# Nanobody substitutions against a MULE transposase domain

The target was the MULE transposase N-terminal all-beta domain-containing protein of Noccaea caerulescens.

Target sequence: MSNNTIIHFKFQDRPYSLLFKTSTEEINMSMLEARICKKVGLDENRMKLKLYYTPLLVGNQEPWIISDDEDLSVYLNSIDNENRRCLLAWFFYSP

Starting nanobody, numbered sequentially along the chain: EVQLVESGGGVVQPGGSLRLSCVASRITYRLILMAWYRQTPGNQRDWLATINDDGSTQYADSVKGRFTVSRDNAKNTVYLQMNSLRPEDTALYYCRDDLREYWGQGTLVTVSS

Folding the sequences together gives this model.
Amino acid sequence: MSNNTIIHFKFQDRPYSLLFKTSTEEINMSMLEARICKKVGLDENRMKLKLYYTPLLVGNQEPWIISDDEDLSVYLNSIDNENRRCLLAWFFYSP
Amino acid sequence: EVQLVESGGGVVQPGGSLRLSCVASRITYRLILMAWYRQTPGNQRDWLATINDDGSTQYADSVKGRFTVSRDNAKNTVYLQMNSLRPEDTALYYCRDDLREYWGQGTLVTVSS
């Protein structure tokens, strides 16, 4: 039984992919942030992330911020008719 | 059509300083995540610095302490202050909207005696 969610992102103009062996409903902000930090070698306990994407809407150029689990659920469920998801964008800072 | 235009490049001696500007024109959206990159011939573009709309910043180790990114949101402009320049900083410098992946045309910086 396949419950895989794949998230693609670019960071500093380089591509990355995350595989979650679970459905989109099981993925929350802390899980995503931890996996991003692990993938790129950041210490999740010392860094805070800001997450964004540009929705697949006709004429839309405005990025949307992913601030909480509800925003993340919207992002994860925003799939085009070819099952493709927008690239995730993000930035990190030391709080 | 949005357009990112870099300026301020030129020839400078080692140890010198330059300030680059990146002006976004014909913009219909808010600039959020802006970055500077550089490229030498035959190489990939290297990330240098990023600035968010709240002013928080991050730098590549190679420029940390020498370069400072800043922004003026009222003018849709991002700056790169480059100090203590070295010959290895010679490159074509690009401004980029990192969220939307729009590139500027680049401005050339040459550091030589």

All structures and effects described here are a model's predictions, plausible but never measured.

## The loops over target Phe91 and Pro63

Round 1 tested Asn52Leu/Gln58Asn in the binder's CDR2. Asn52 had hydrogen-bonded to target Tyr52 and rested on Phe91, while Gln58 lay against target Phe91 and Phe92. In the model, the pair seemed to hurt binding badly. No reliable pose emerged. Leucine cannot make asparagine's side-chain hydrogen bond, a possible cause, though neither substitution was tested alone.

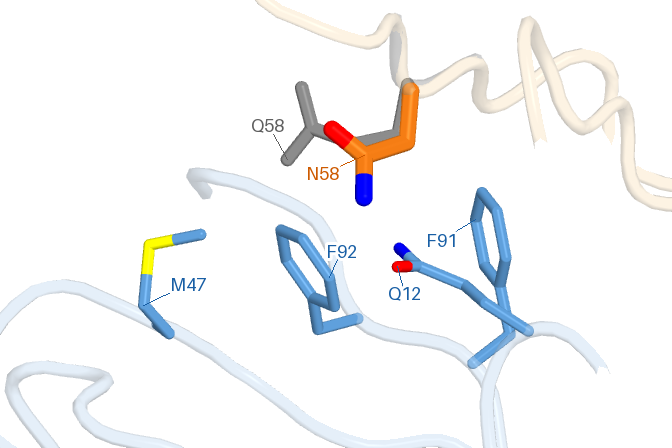
Gln58Asn overlaid on the earlier pose near target Phe91 and Phe92, with the old side chain gray, the new one orange and target residues blue. Throughout, dashed lines are the polar contacts of just the one model drawn; some don't hold up in repeat predictions, and the text doesn't count them.

Round 2 made Leu99Ala/Arg100Tyr in CDR3. Leu99 had covered target Tyr52, Pro63 and Ala89, and Arg100 had touched target Pro63, paired with Glu62 and hydrogen-bonded to the Gln61 backbone. This binder was predicted to underperform the baseline by far. Its position was uncertain, perhaps because it gave up both hydrophobic bulk and a salt bridge.

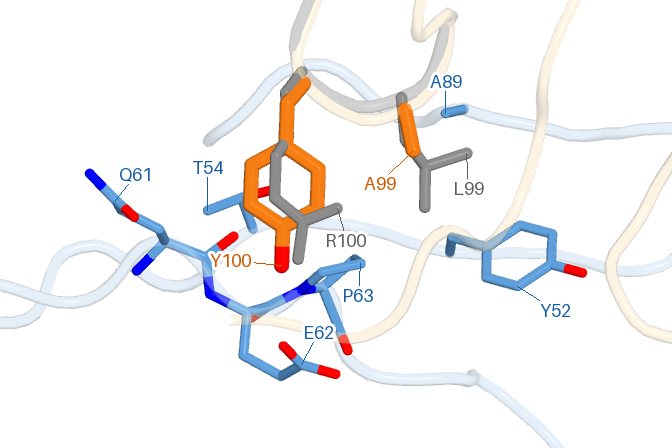
Leu99Ala/Arg100Tyr overlaid on the earlier pose, near target Tyr52, Glu62 and Pro63.

Round 3 combined Tyr29Trp/Ile32Val in CDR1 with Leu99Ala. Tyr29 had leaned on target Gln61, and Ile32 had shared target Tyr52 and Pro63 with Leu99. With these substitutions, the modelled complex weakened. Again no pose was dependable. Shrinking both aliphatic side chains may have left their hydrophobic patch poorly covered.

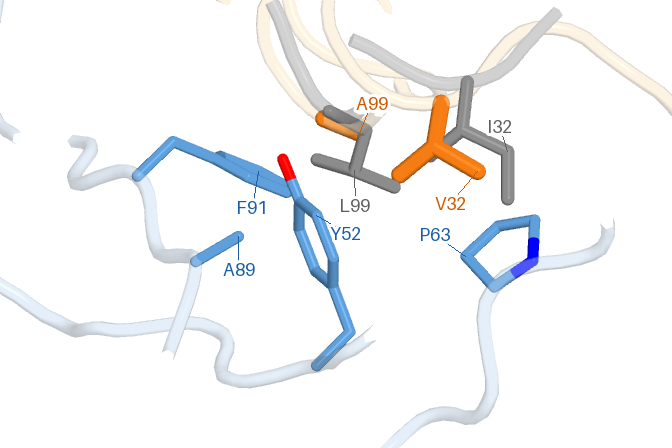
Ile32Val and Leu99Ala beside target Tyr52, Pro63 and Ala89.

## Around target Lys50 and Lys10

Round 4 tried Asp54Leu/Glu101Tyr. Asp54 in CDR2 had formed a salt bridge with target Lys50, and Glu101 in CDR3 another with target Lys10. The predicted outcome was a loss of affinity. The model could not place the binder with confidence. Both lysines had lost an acidic partner, but which mattered was unclear.

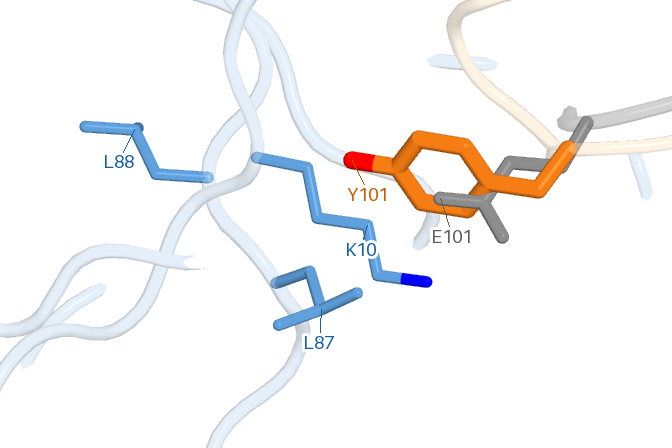
Glu101Tyr near target Lys10, Leu87 and Leu88.

Round 5 paired Asn52Asp with Glu101Tyr, again replacing the residues that met target Tyr52 and Phe91, and target Lys10, respectively. Introducing them was predicted to raise binding, and both entered the baseline. Asp52 stayed on target Phe91 and formed a salt bridge with Lys50. Tyr101 lay against target Lys10 and Leu87 and hydrogen-bonded to the Leu88 backbone. A ring can cover a lysine's hydrocarbon stem, which may have offset the lost charge pair. In hindsight, Asp54Leu was the likelier culprit in round 4.

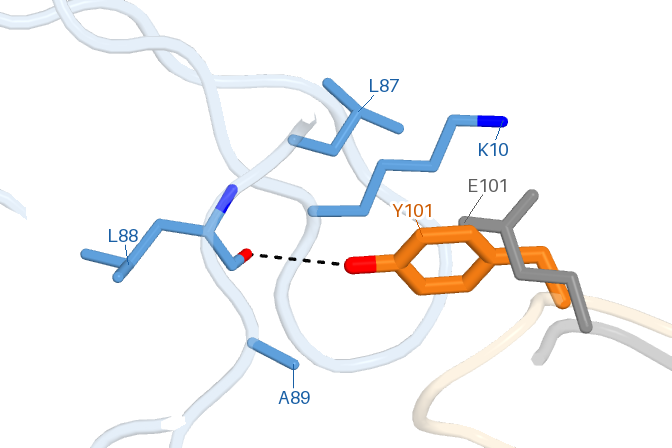
Glu101Tyr among target Lys10, Leu87, Leu88 and Ala89.

Round 6 made Ile32Leu/Asp54Glu/Ser56Asn. Ile32 had contacted target Tyr52 and Pro63, Asp54 target Lys50, and Ser56 target Phe91. The set seemed to help modelled binding, and all three were carried forward. Leu32 extended its contacts to target Ile65, Glu54 kept the salt bridge, and Asn56 lay against target Tyr93. Wider hydrophobic coverage with the charge preserved could explain the gain, although no single substitution could be credited.

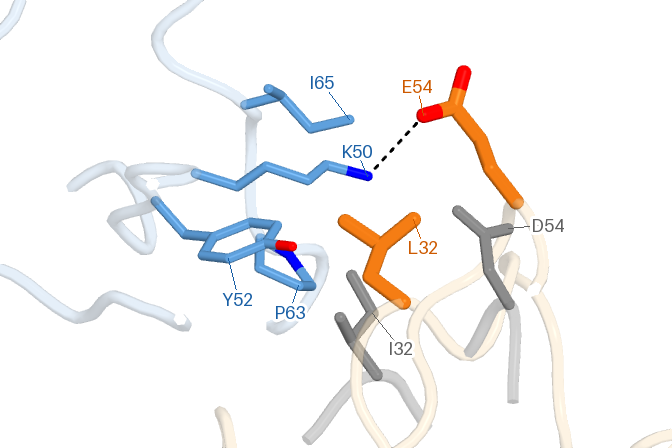
Ile32Leu and Asp54Glu near target Lys50, Tyr52, Pro63 and Ile65.

## CDR2 along the target's strands

Round 7 tested Asp52Met/Asn56Val/Arg100Trp. Asp52 had engaged target Lys50 and Phe91, Asn56 target Tyr93, and Arg100 target Gln61. The resulting binder fell far below the baseline in predicted binding. It had no trustworthy pose. Three polar side chains had become hydrophobic, and the missing acid beside target Lys50 was one plausible cost.

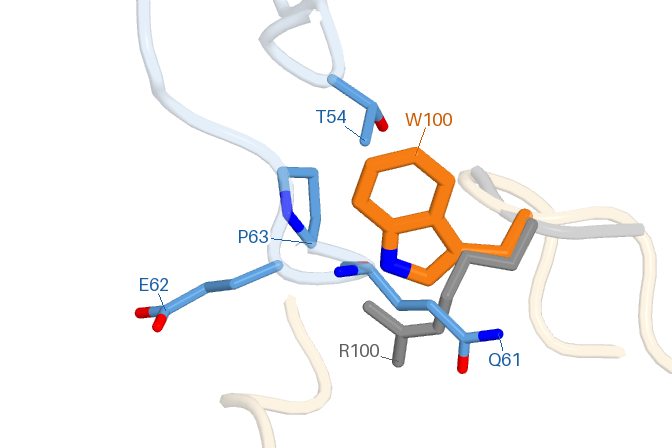
Arg100Trp overlaid on the earlier pose, near target Thr54, Gln61, Glu62 and Pro63.

Round 8 made Asp52Gln/Glu54Tyr, replacing two residues that formed salt bridges with target Lys50. Owing to this pair, the predicted complex weakened greatly. The binding arrangement was unresolved. Both replacements could still hydrogen-bond, which suggested that polarity alone was a poor substitute for negative charge here.

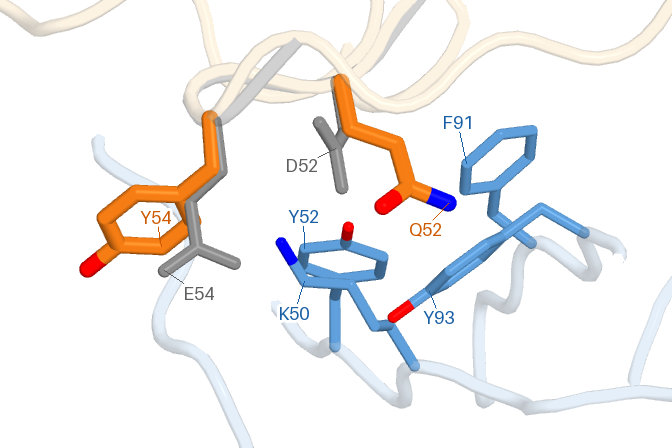
Asp52Gln/Glu54Tyr overlaid on the earlier pose, near target Lys50, Tyr52 and Phe91.

Round 9 tried Tyr29Ile/Asn56Val. Tyr29 had rested against target Gln61 and Glu62, and Asn56 against target Tyr93. The prediction was a large loss of affinity. No convincing pose was found. Isoleucine may have been a poor match for that polar loop, but Asn56Val had also featured in round 7 and could have been responsible.

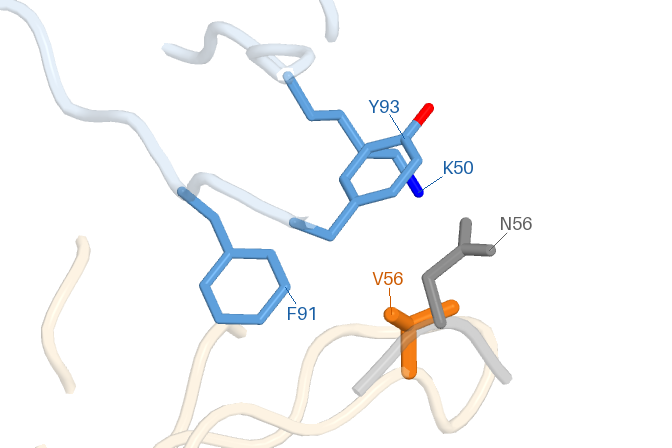
Asn56Val near target Lys50, Phe91 and Tyr93.

Round 10 made Asp53Ser/Asn56Ser. Asp53 in CDR2 had been another salt-bridge partner of target Lys50, and Asn56 had touched target Tyr93. Introducing the serines was expected to lower binding. Ser53 held no lasting contact with the target, while Ser56 met target Phe91 and Tyr93. The lost salt bridge may have contributed, as may the reversal of Ser56Asn.

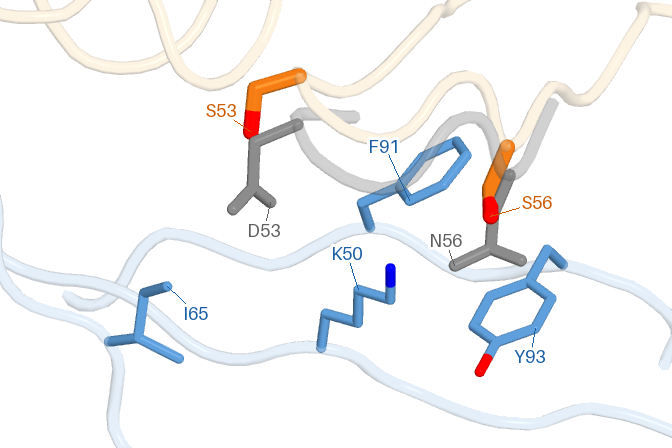
Asp53Ser/Asn56Ser near target Lys50, Phe91 and Tyr93.

Round 11 tested Thr50Ile/Asp52Glu. Both original residues had lain against target Phe91, with Asp52 also bridging to Lys50. In the model the pair seemed not to matter for binding, and it was not adopted. Both new residues stayed on target Phe91, and Glu52 preserved the salt bridge. Position 52 apparently tolerated a longer side chain that remained acidic.

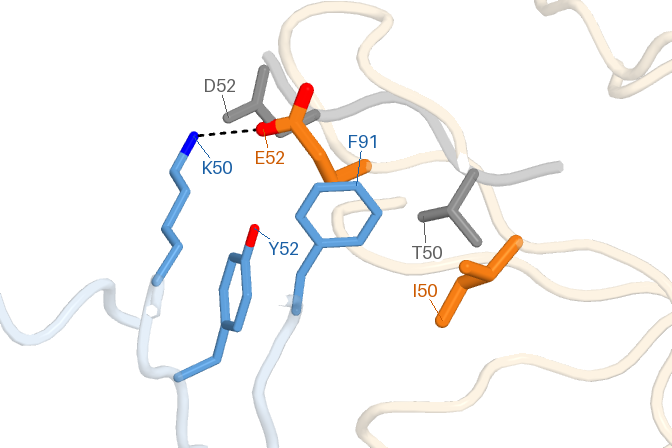
Thr50Ile/Asp52Glu beside target Lys50, Tyr52 and Phe91.

## CDR3 and the patch around target Tyr93

Round 12 made Tyr29His/Asn56Trp/Arg100Phe. Tyr29 had contacted target Gln61 and Glu62, Asn56 target Tyr93, and Arg100 target Gln61, including a hydrogen bond to its backbone. This binder was predicted to underperform the baseline. His29 only grazed the target, Trp56 spread over target Phe91, Tyr93 and Pro95, and Phe100 met target Thr54, Gln61 and Pro63 without the hydrogen bond. The added aromatic contact apparently did not repay what was lost.

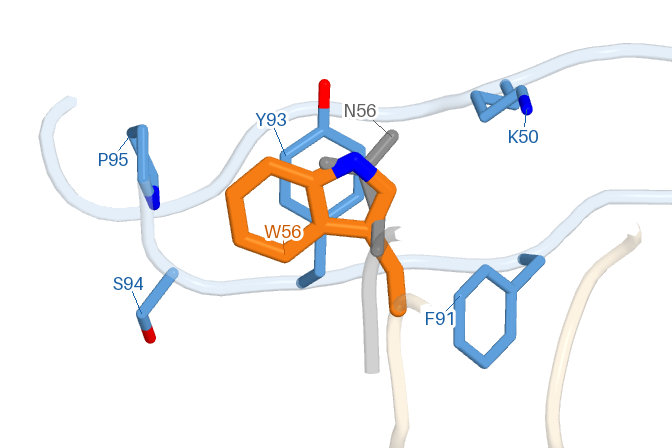
Asn56Trp near target Phe91, Tyr93 and Pro95.

Round 13 tried Asp52Tyr/Leu99Asp/Arg100Lys. Asp52 had engaged target Lys50 and Phe91, Leu99 target Tyr52 and Pro63, and Arg100 target Gln61. With these substitutions, the computed complex weakened sharply. The model settled on no clear pose. Removing an acid from a lysine and placing one on a hydrophobic patch were both probably costly.

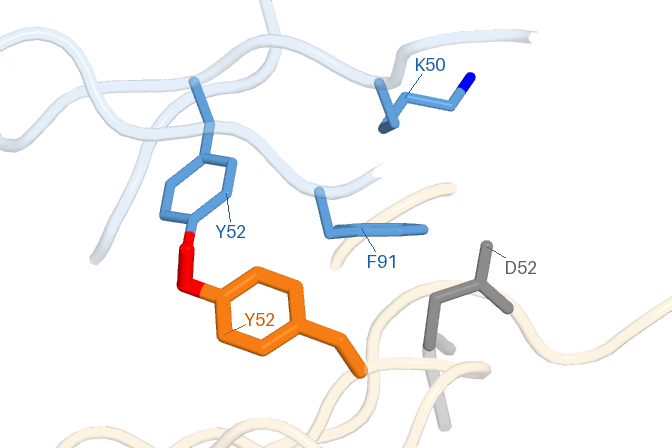
Asp52Tyr near target Lys50, Tyr52 and Phe91.

Round 14 made Gln58Asn/Leu99Ile. Gln58 had lain against target Phe91 and Phe92, and Leu99 against target Tyr52 and Pro63. The predicted outcome was a gain of affinity, and both joined the baseline. Asn58 stayed on target Phe91 and hydrogen-bonded to the Phe92 backbone, while Ile99 covered target Tyr52, Pro63 and Ala89. These small changes of shape may have improved the fit. Since Gln58Asn was accepted here, suspicion for round 1 shifted toward Asn52Leu.

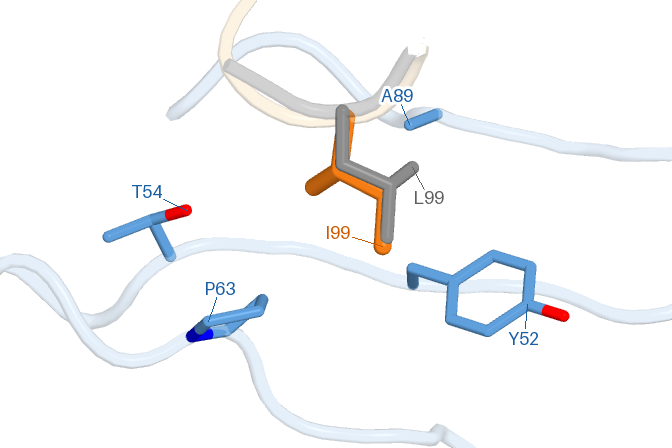
Leu99Ile among target Tyr52, Thr54, Pro63 and Ala89.

Round 15 tested Leu33Ile/Asn56Phe. Leu33 in CDR1 had touched target Tyr52 and Phe91, and Asn56 target Tyr93. Introducing the pair was predicted to lower binding greatly. Ile33 kept the same partners and Phe56 met target Phe91 and Tyr93, but Asp53 lost its salt bridge to target Lys50. Bulk at position 56 may have disturbed CDR2, though the contacts hardly explained so large a drop.

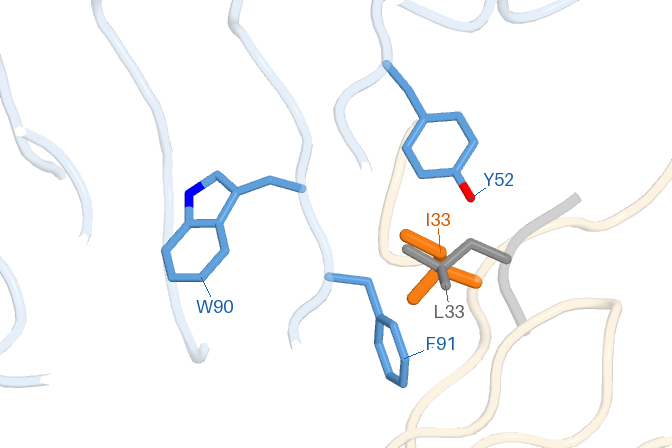
Leu33Ile beside target Tyr52, Trp90 and Phe91.

Round 16 made Asn56Tyr/Ile99Phe. Asn56 had contacted target Tyr93, and Ile99 target Tyr52, Pro63 and Ala89. The pair seemed to hurt modelled binding severely. Tyr56 remained on target Tyr93, while Phe99 exchanged target Tyr52 for Tyr53, and binder Tyr29 lost touch with target Glu62 and Pro63. A ring may have been too large at either position.

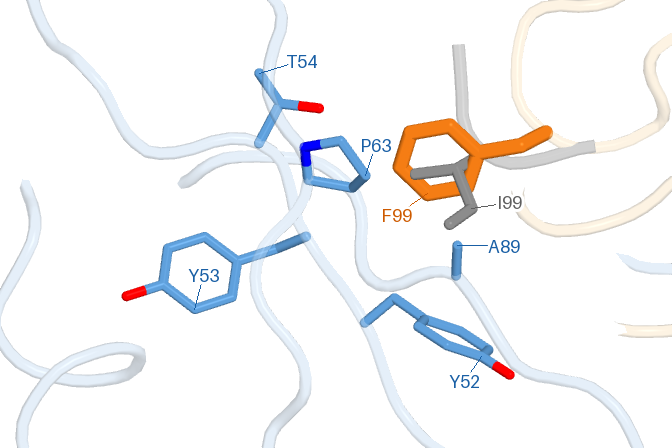
Ile99Phe near target Tyr52, Tyr53, Pro63 and Ala89.

Round 17 tried Asp53Asn/Thr57Asp/Arg100Gln. Asp53 had bridged to target Lys50, Thr57 in CDR2 had brushed target Phe91 and Tyr93, and Arg100 had met target Thr54 and hydrogen-bonded to the Gln61 backbone. This binder was predicted to perform like the baseline, which was retained. Asn53 and Asp57 made only faint contact, while Gln100 hydrogen-bonded to target Thr54 and the Gln61 backbone. Neither the charge at 53 nor that at 100 appeared essential, although opposing effects could have cancelled.

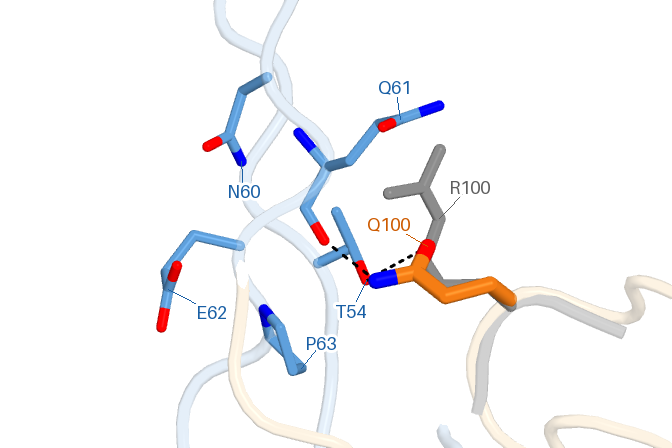
Arg100Gln near target Thr54, Gln61 and Pro63.

## The assembled interface

The best design came from round 14 and carried Ile32Leu/Asn52Asp/Asp54Glu/Ser56Asn/Gln58Asn/Leu99Ile/Glu101Tyr. It was predicted to bind far better than the starting nanobody, although its modelled interface was only moderately confident.

Final sequence: EVQLVESGGGVVQPGGSLRLSCVASRITYRLLLMAWYRQTPGNQRDWLATIDDEGNTNYADSVKGRFTVSRDNAKNTVYLQMNSLRPEDTALYYCRDDIRYYWGQGTLVTVSS

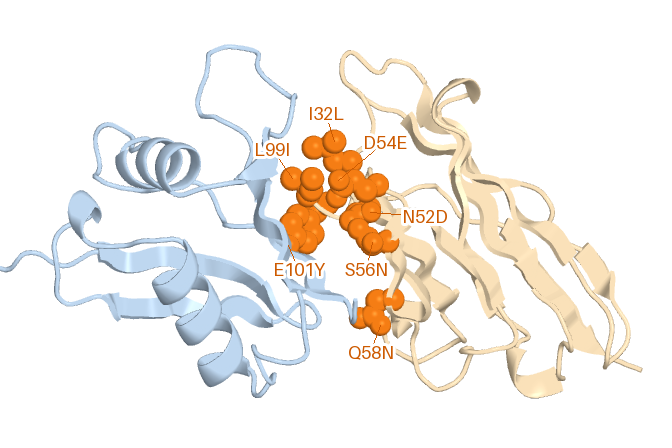
The whole final complex, with the target pale blue, the binder pale orange and side chains that differ from the start as orange spheres.

The predictions favored acids around target Lys50, especially Asp or Glu at binder positions 52 and 54, with the one at 53 seemingly more dispensable. Over the hydrophobic surface of target Tyr52, Pro63, Ile65, Ala89 and Phe91, they favored medium-sized aliphatic side chains: Leu32, Leu33 and Ile99.

Around this core, they favored small amides, with Asn56 against target Tyr93 and Asn58 reaching the target's Phe92 backbone. Tyrosine suited binder position 29, along target Gln61 to Pro63, and position 101, over target Lys10 and Leu87. Arg or Gln at 100 supplied a hydrogen bond to the target's Gln61 backbone, and the unaltered Arg96 paired with target Asp13.

The predictions argued against removing the acids at 52 or 54, placing Ala, Asp or Phe at 99, and putting valine at 56 or aromatic rings at 56 or 100. Every substitution was tested in combination, so these preferences remained inferences.